# Redesigning a Minibinder Against a Bacterial Histidine Kinase

The target is a bacterial histidine kinase, or possibly one domain of it. Enzymes of this family help bacteria sense and respond to their surroundings. The binder is a 68-residue minibinder.

Target sequence: MKSITRLRRFSVSRICCWKIPKCRCRRGKICRSSCSVQDLLSFARQRPVQREPVQVNGVLRQTIKLRSYDFASHGVEVVEDFEETLTAALGDSQQLQQVFLNILNNAYDAVQEAGQRGRIRIHTRRQAEMIEVAISDNGTGIIDPQRIFDPFYTTKQAGKGTGLGLSICYGIVRAHGGEIQCWNNEAGAGSTFVVRIPVATEAALAAAATKEARP

Starting binder: PEYRTYRYVYEDVDLSEDQEYMLALMHYFEIRRQNPDYEIGPDDVIVDIYLVDGNLNIEIEARLRKKQ

Predicted structure:
């Protein structure tokens, strides 16, 4: 017989109250919607980047494990195609896990919406001085791949939240000196996201340390 | 439909409290992005963190109402 113990239960609005000093929530009322969303987004974007050697395959396996119960329960297959001895990337493993988890969750939602047997393929390789991660699904695809990372576009749609989570991913990847792209696969065969992060060379580590000391 | 529900379960996790908060925020933002015809605020996303036989689990649920 399993032992179940509740530790914490809260709404996302409570994060605003706990982590954003200017937020003034009243009992029985939520934060103002525009202020609350902007304050939560500010909290998400303010975290400093720790630049260390990161074993990307390990981060991805941990990310997949986090979702394994729901994926198995809903018939979503994950195919791992990892380069066996992948060089370490330069970055913050927790922030990169967050990026990969967000992309993986988007792929999961897309395959579930498509109503067919869902499949997600994760491919890693080193390409020149970059570690490349490709996450492909056979879901519904992306309506406007060129605009989903546009922070200017998301700020124009106040209250709708379009692209906010992917805008955060874009910011994290750019703060790592990397790039993120996406496109639709051929003939409605889902979508692909690619994240590229610099390799953790001694020169890159030295350059990152100098840049961090300047701000 | 008038309502839409999301449920995400994470089993045997090893996340810090800050990572738990970031996970919840990312779900909130992505659910908002995916559902422009529905209303969702931060109060509509509930995070439940519990142990099952000593292993940490996280459940995130959201209930959305279609815009009028």

Every structure and every verdict on binding below is a computed prediction, and none has been tested in the laboratory.

The binder met the target in two main ways. Its second strand, roughly V45 to V52, paired backbone to backbone with a target strand running from I4 to S11. Its long helix, from E17 to R34, lay across target helices, with nonpolar side chains near the target's L40, F43, L164 and I168 and polar ones near N106 and D109. A short first strand, Y8 to E11, reached the target's L66, R67, Y69, N105 and D109. Mutations were tried in turn, each on the best design so far, called the template here.

## The helix and its far end

The first variant combined F29R and E30M, both on the helix. Computed against the template, the pair was strongly negative for binding. F29 had sat among the target's L40, L41, L164, G165 and I168, while E30 hydrogen-bonded to N106 and to the backbone of L166. The model gave no reliable placement for the new side chains, so their contacts can't be read. A likely reason is chemical mismatch: F29R put a charge in a largely nonpolar pocket, and E30M removed a hydrogen-bonding group. The template stayed as it was.

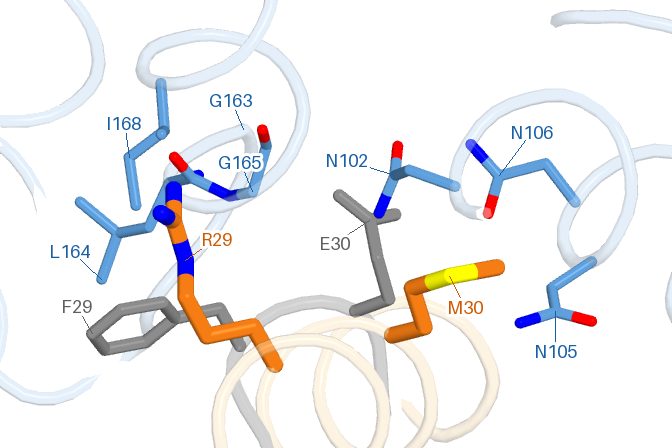
F29R and E30M, with the old side chains in gray, the new ones in orange and target residues including N106, L164 and I168 in blue. Only one of the repeated predictions is pictured each time, with dashes for its possible hydrogen bonds; the text follows the consensus of the predictions, so the two can differ.

Next came Q34R alone, near the end of the helix. It was predicted to be favorable for binding, and it was carried forward. Q34 had hydrogen-bonded to the target's D109 and rested against it. R34 kept the contact with D109 and added a salt bridge with E113. The positive charge probably suited this acidic spot better than a neutral glutamine did.

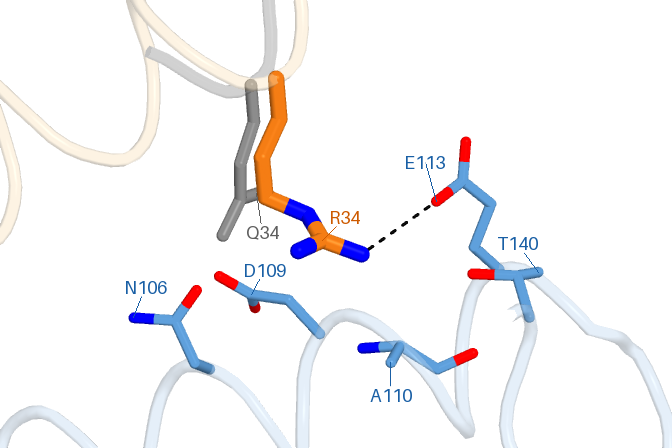
Q34R, shown with the target's N106, D109, A110, E113 and T140.

F29W and V45L were then made together, one on the helix and one on the second strand. The predicted interaction lost a great deal of strength against the template, which was kept. F29 still lay against L40, L164 and I168, and V45 paired with the target's V12 through its backbone. Neither replacement had a dependable modelled position. Both new side chains are larger than the old ones, so crowding is a plausible cause, but the two effects can't be separated.

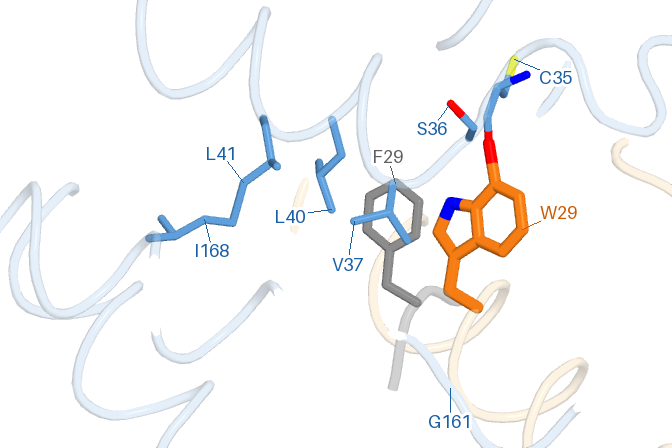
F29W, shown with target residues including V37, L40, L41 and I168.

Consider L25F, a single mutation in the middle of the helix, which was predicted to leave binding about the same. The template did not change. L25 had touched the target's I15, L40 and F43. F25 kept I15 and L40, lost F43, and gained V12 and C35, while the binder's Y28 let go of V12. One nonpolar side chain replaced another, which probably explains the even trade.

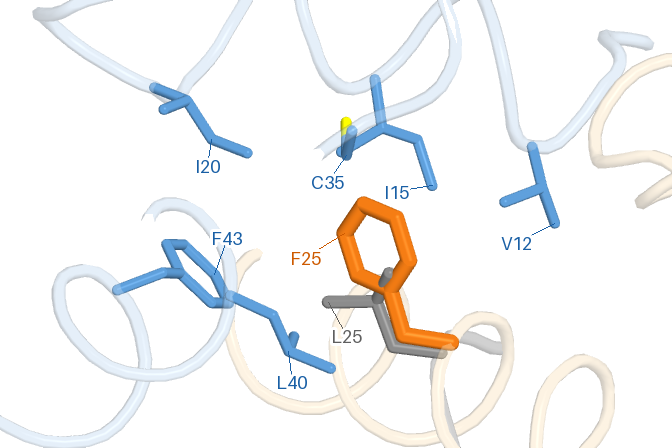
L25F, shown with the target's V12, I15, I20, C35, L40 and F43.

## The first strand and the helix facing it

Y10F on the first strand was paired with L51K on the second. Computed against the template, this variant was strongly negative for binding and was dropped. Y10 had lain against the target's L66, R67 and L101 and hydrogen-bonded to N105. F10 kept only L66. K51 held the same contacts as L51, namely backbone pairing with T5 and packing against L7. Phenylalanine lacks tyrosine's hydroxyl, so the lost hydrogen bond may have mattered, though L51K could also have contributed.

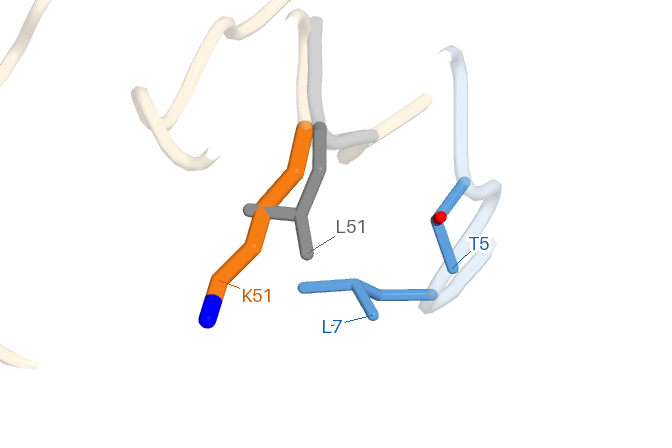
L51K, with the old binder laid onto the new pose, beside the target's T5 and L7.

The next variant joined E11K, on the first strand, to E30Q, on the helix. Together they were predicted to be favorable for binding, and both entered the template. K11 stayed against the target's Y69, as E11 had. E30 had hydrogen-bonded to N106 and to the backbones of G165 and L166, whereas Q30 hydrogen-bonded to N102, both side chain and backbone. The binder's R34 also gained a hydrogen bond to T140. Q30 remained polar without carrying a charge, which may have helped, but nothing here shows which mutation was responsible.

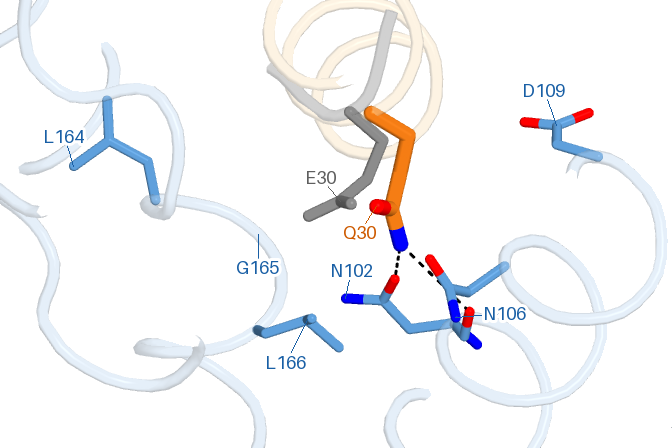
E30Q, shown with target residues including N102, N106, G165 and L166.

M26W, on the helix, came with D53W, in the loop after the second strand. The predicted interaction lost much of its strength against the template, which stayed in place. M26 had touched the target's N102. D53 had paired with S3 through its backbone, hydrogen-bonded to S3's backbone through its side chain, and lain against K2. The modelled poses of both tryptophans were too uncertain to interpret. Tryptophan is far bulkier than methionine and has no negative charge to offer beside K2, so either change might have hurt.

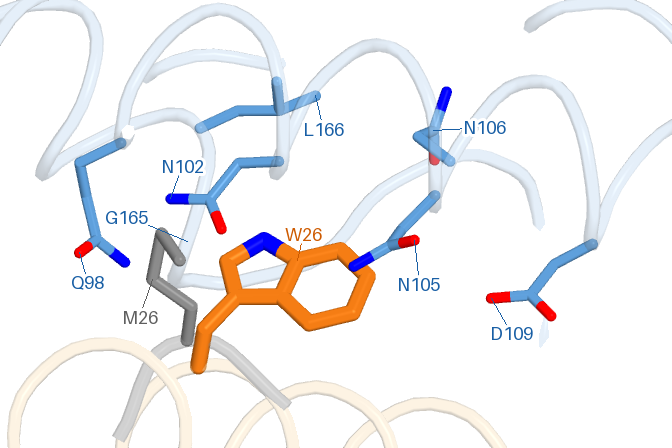
M26W, shown with target residues including Q98, N102, N106 and G165.

Consider Y8F with R34Q, the second of which restored the starting residue at position 34. The pair was predicted to worsen binding greatly, and the template kept Y8 and R34. Y8 had rested against the target's Y108 and D109 and hydrogen-bonded to D109, while F8 made only slight contact with R67 and D70. Q34 kept D109 but lost the salt bridge with E113 and the hydrogen bond to T140. Both mutations removed polar groups that had been in use, and that probably counted, in shares that can't be assigned.

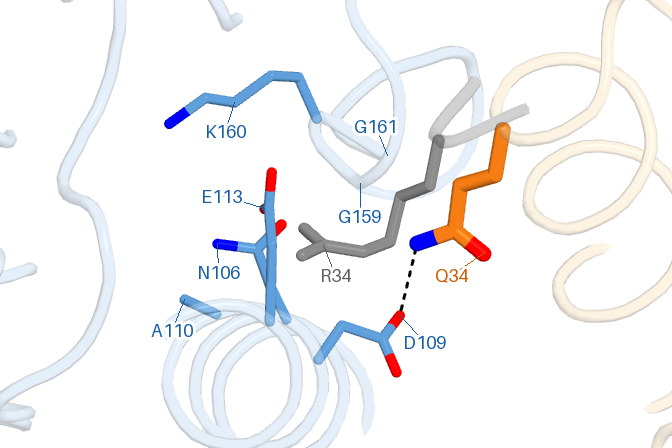
R34Q, shown with target residues including D109, A110, E113 and K160.

Y10K was combined with F29W, bringing tryptophan back to position 29 with a different partner. Computed against the template, the variant was strongly negative for binding, and neither mutation was kept. Y10 had held L66, R67 and N105 of the target, and F29 had held L40, L164 and G165. Neither new side chain could be placed with confidence. Lysine would bring a positive charge close to the target's R67, a plausible source of repulsion, but F29W may have done as much harm.

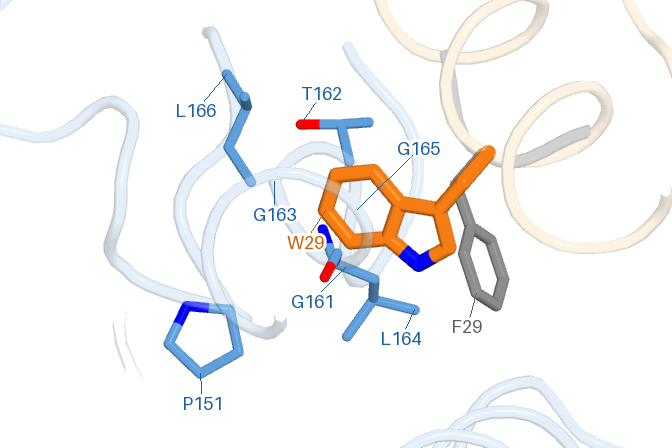
F29W, laid onto the earlier design's pose, with target residues including T162, G163, L164 and L166.

## The loop after the helix and the helix's first turns

E39D, in the loop after the helix, was predicted to be neutral for binding, so the template was unchanged. Neither E39 nor D39 had a steady contact with the target. The binder's Q30 did gain a hydrogen bond to the backbone of N106. The mutation kept the negative charge and sat away from the interface, which fits the flat result.

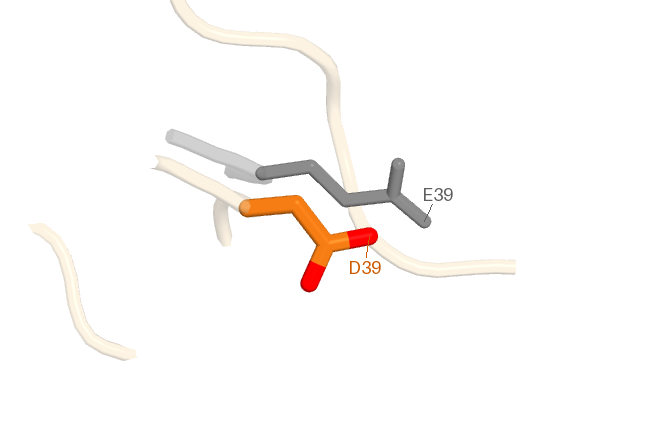
E39D, with no target residue close enough to be drawn.

E20Q was tried alone, near the start of the helix. The predicted interaction gained strength over the template, and the mutation was carried forward. That is surprising from the contacts: E20 had formed a salt bridge with the target's R8, and Q20 had no steady contact at all. E17 also stopped resting against R8, although Q30 gained a hydrogen bond to the backbone of N106. The listed contacts don't account for the gain.

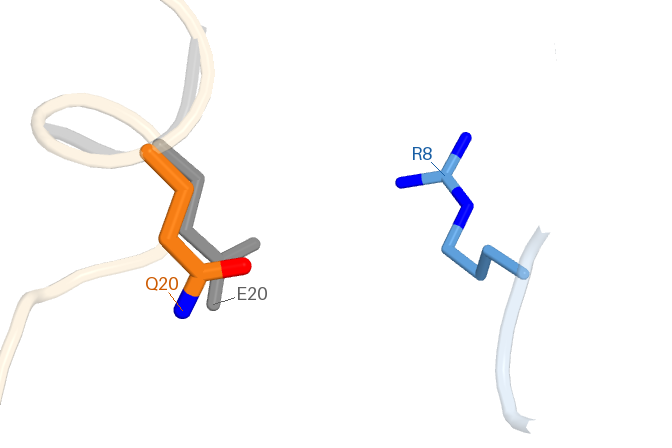
E20Q, shown with the target's R8.

Consider P42K, in the loop leading into the second strand, which was predicted to worsen binding greatly. The template kept its proline. P42 had paired with the target's V12 and S13 through its backbone and lain against both. K42 still lay against them, but the backbone pairing was gone, and the neighboring D43 lost its hydrogen bond to S11. Those losses probably outweighed the few contacts gained elsewhere.

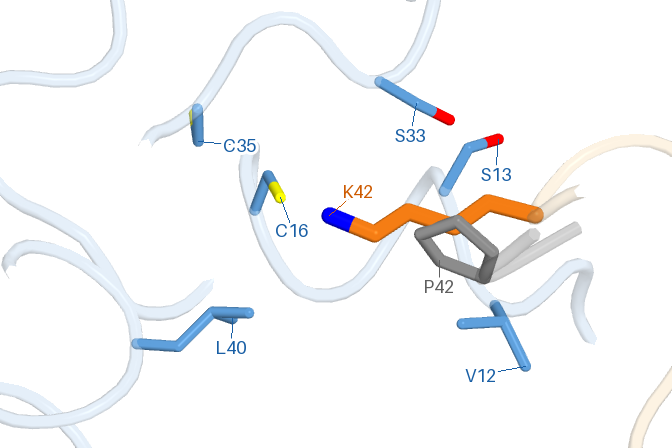
P42K, shown with target residues including V12, S13, C35 and L40.

D18W, in the helix's first turn, was computed to be flat for binding against the template, which did not change. D18 had formed a salt bridge with the target's K19. W18 gave that up and lay against F43 and A44 instead. An aromatic contact seems to have roughly repaid the loss of a charged one.

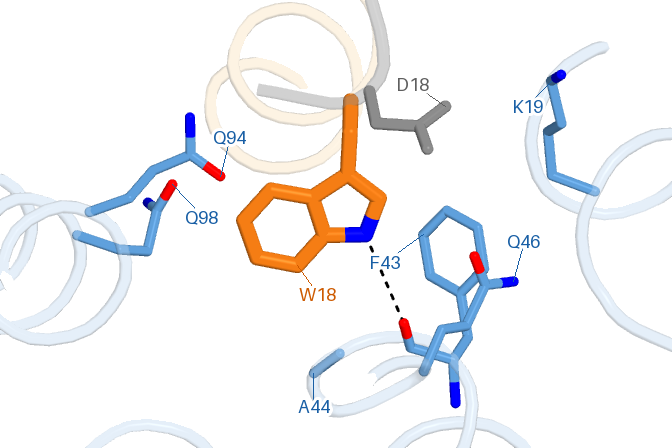
D18W, shown with target residues including K19, F43, A44 and Q98.

## The first strand again, and the paired strand

V9L, on the first strand, was joined to D18M, on the helix. The pair was predicted to be unfavorable for binding, and the template stood. L9 kept V9's contact with the target's Y69 and its backbone hydrogen bond to D70. M18 lost the salt bridge with K19 and touched only F43. Methionine may have repaid less than tryptophan did at this position, but V9L could also be to blame.

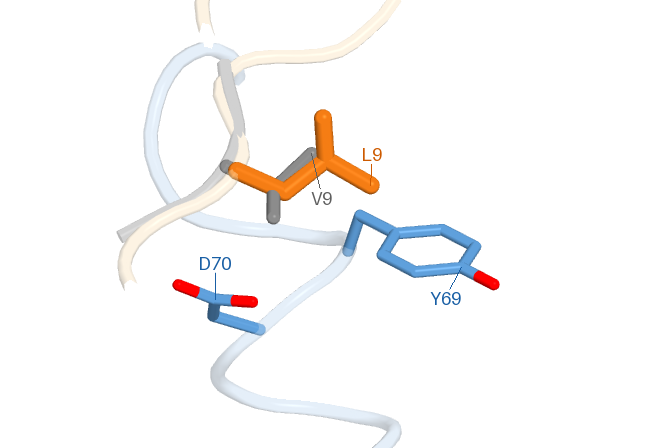
V9L, shown with the target's Y69 and D70.

V13L, in the loop before the helix, was combined with V47M, on the second strand. The predicted interaction lost a great deal of strength against the template, and both mutations were dropped. Yet L13 still lay against the target's L66, and M47 kept both its backbone pairing and its contact with F10. The contacts leave this result unexplained.

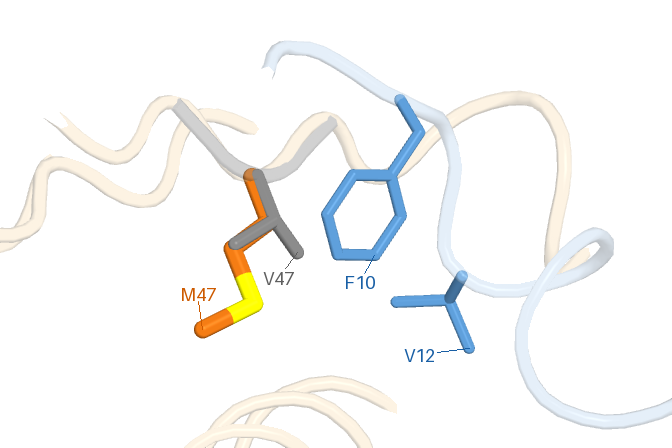
V47M, shown with the target's F10 and V12.

Consider V9A with I46E, one on each strand, which was predicted to worsen binding greatly. The template was left alone. A9 no longer touched the target's Y69, though its backbone still hydrogen-bonded to D70 and now also to R67. E46 kept S11 but lost I46's contact with R9. Y8 also lost its contacts with Y108 and D109. Alanine's smaller side chain offers less nonpolar surface, which may be part of the cause, but I46E can't be ruled out.

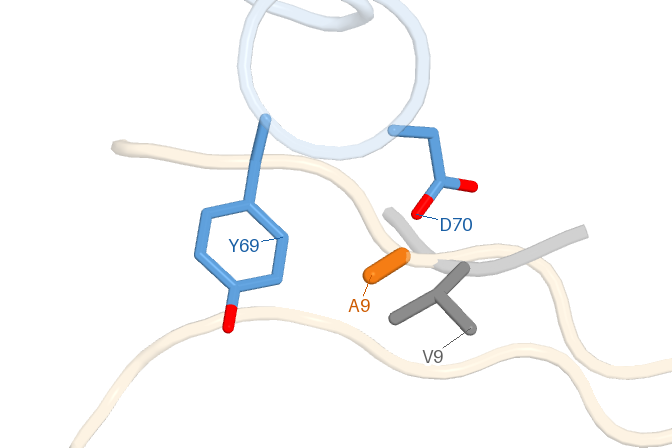
V9A, shown with the target's Y69 and D70.

## The final design

The best design was the E20Q variant, which carried E11K, E20Q, E30Q and Q34R. Its binding was predicted to be far better than that of the starting design.

Final binder: PEYRTYRYVYKDVDLSEDQQYMLALMHYFQIRRRNPDYEIGPDDVIVDIYLVDGNLNIEIEARLRKKQ

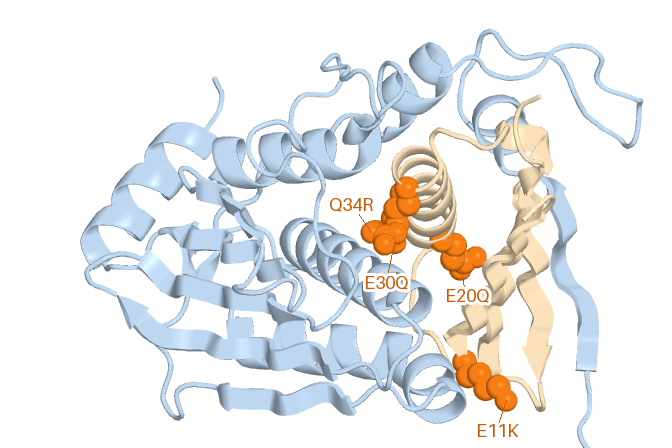
The whole final complex, with the target in pale blue, the binder in pale orange and the side chains that differ from the start as orange spheres.

## What this target wants from a binder

The predictions favor a positive charge at the far end of the helix, where R34 reaches the target's acidic E113 and rests against D109. This is the clearest lesson, since Q34R was tested alone. Glutamine at position 20 was also favored on its own, though the contacts don't say why.

At position 30, the predictions favor a polar side chain near N102 and N106. Glutamine did well there and methionine badly, but each came with a partner. Lysine at position 11 shares its credit with E30Q.

Some positions look best left alone. P42 has the firmest case, because its replacement was tested singly and cost the backbone pairing with V12 and S13. Phenylalanine at 29, among nonpolar target residues, and tyrosines at 8 and 10, which hydrogen-bond to D109 and N105, were never replaced without a large predicted loss. Each of those variants carried a second mutation, so the evidence is suggestive. The same doubt covers M26, D53 and the valines and isoleucine along the strands.

Other positions are more tolerant. Position 25 accepted leucine or phenylalanine, and position 18 accepted aspartate or tryptophan, with little predicted difference. Position 39 lies away from the target and offers little leverage.

What the predictions advise against is putting charge or extra bulk into the helix's nonpolar face, removing hydrogen-bonding groups from the first strand, or disturbing the backbone pairing along the target's I4 to S13 stretch. They also carry a caution: E20Q lost a salt bridge and was favored, while V13L with V47M kept its contacts and was not, so a contact list alone can't settle a design.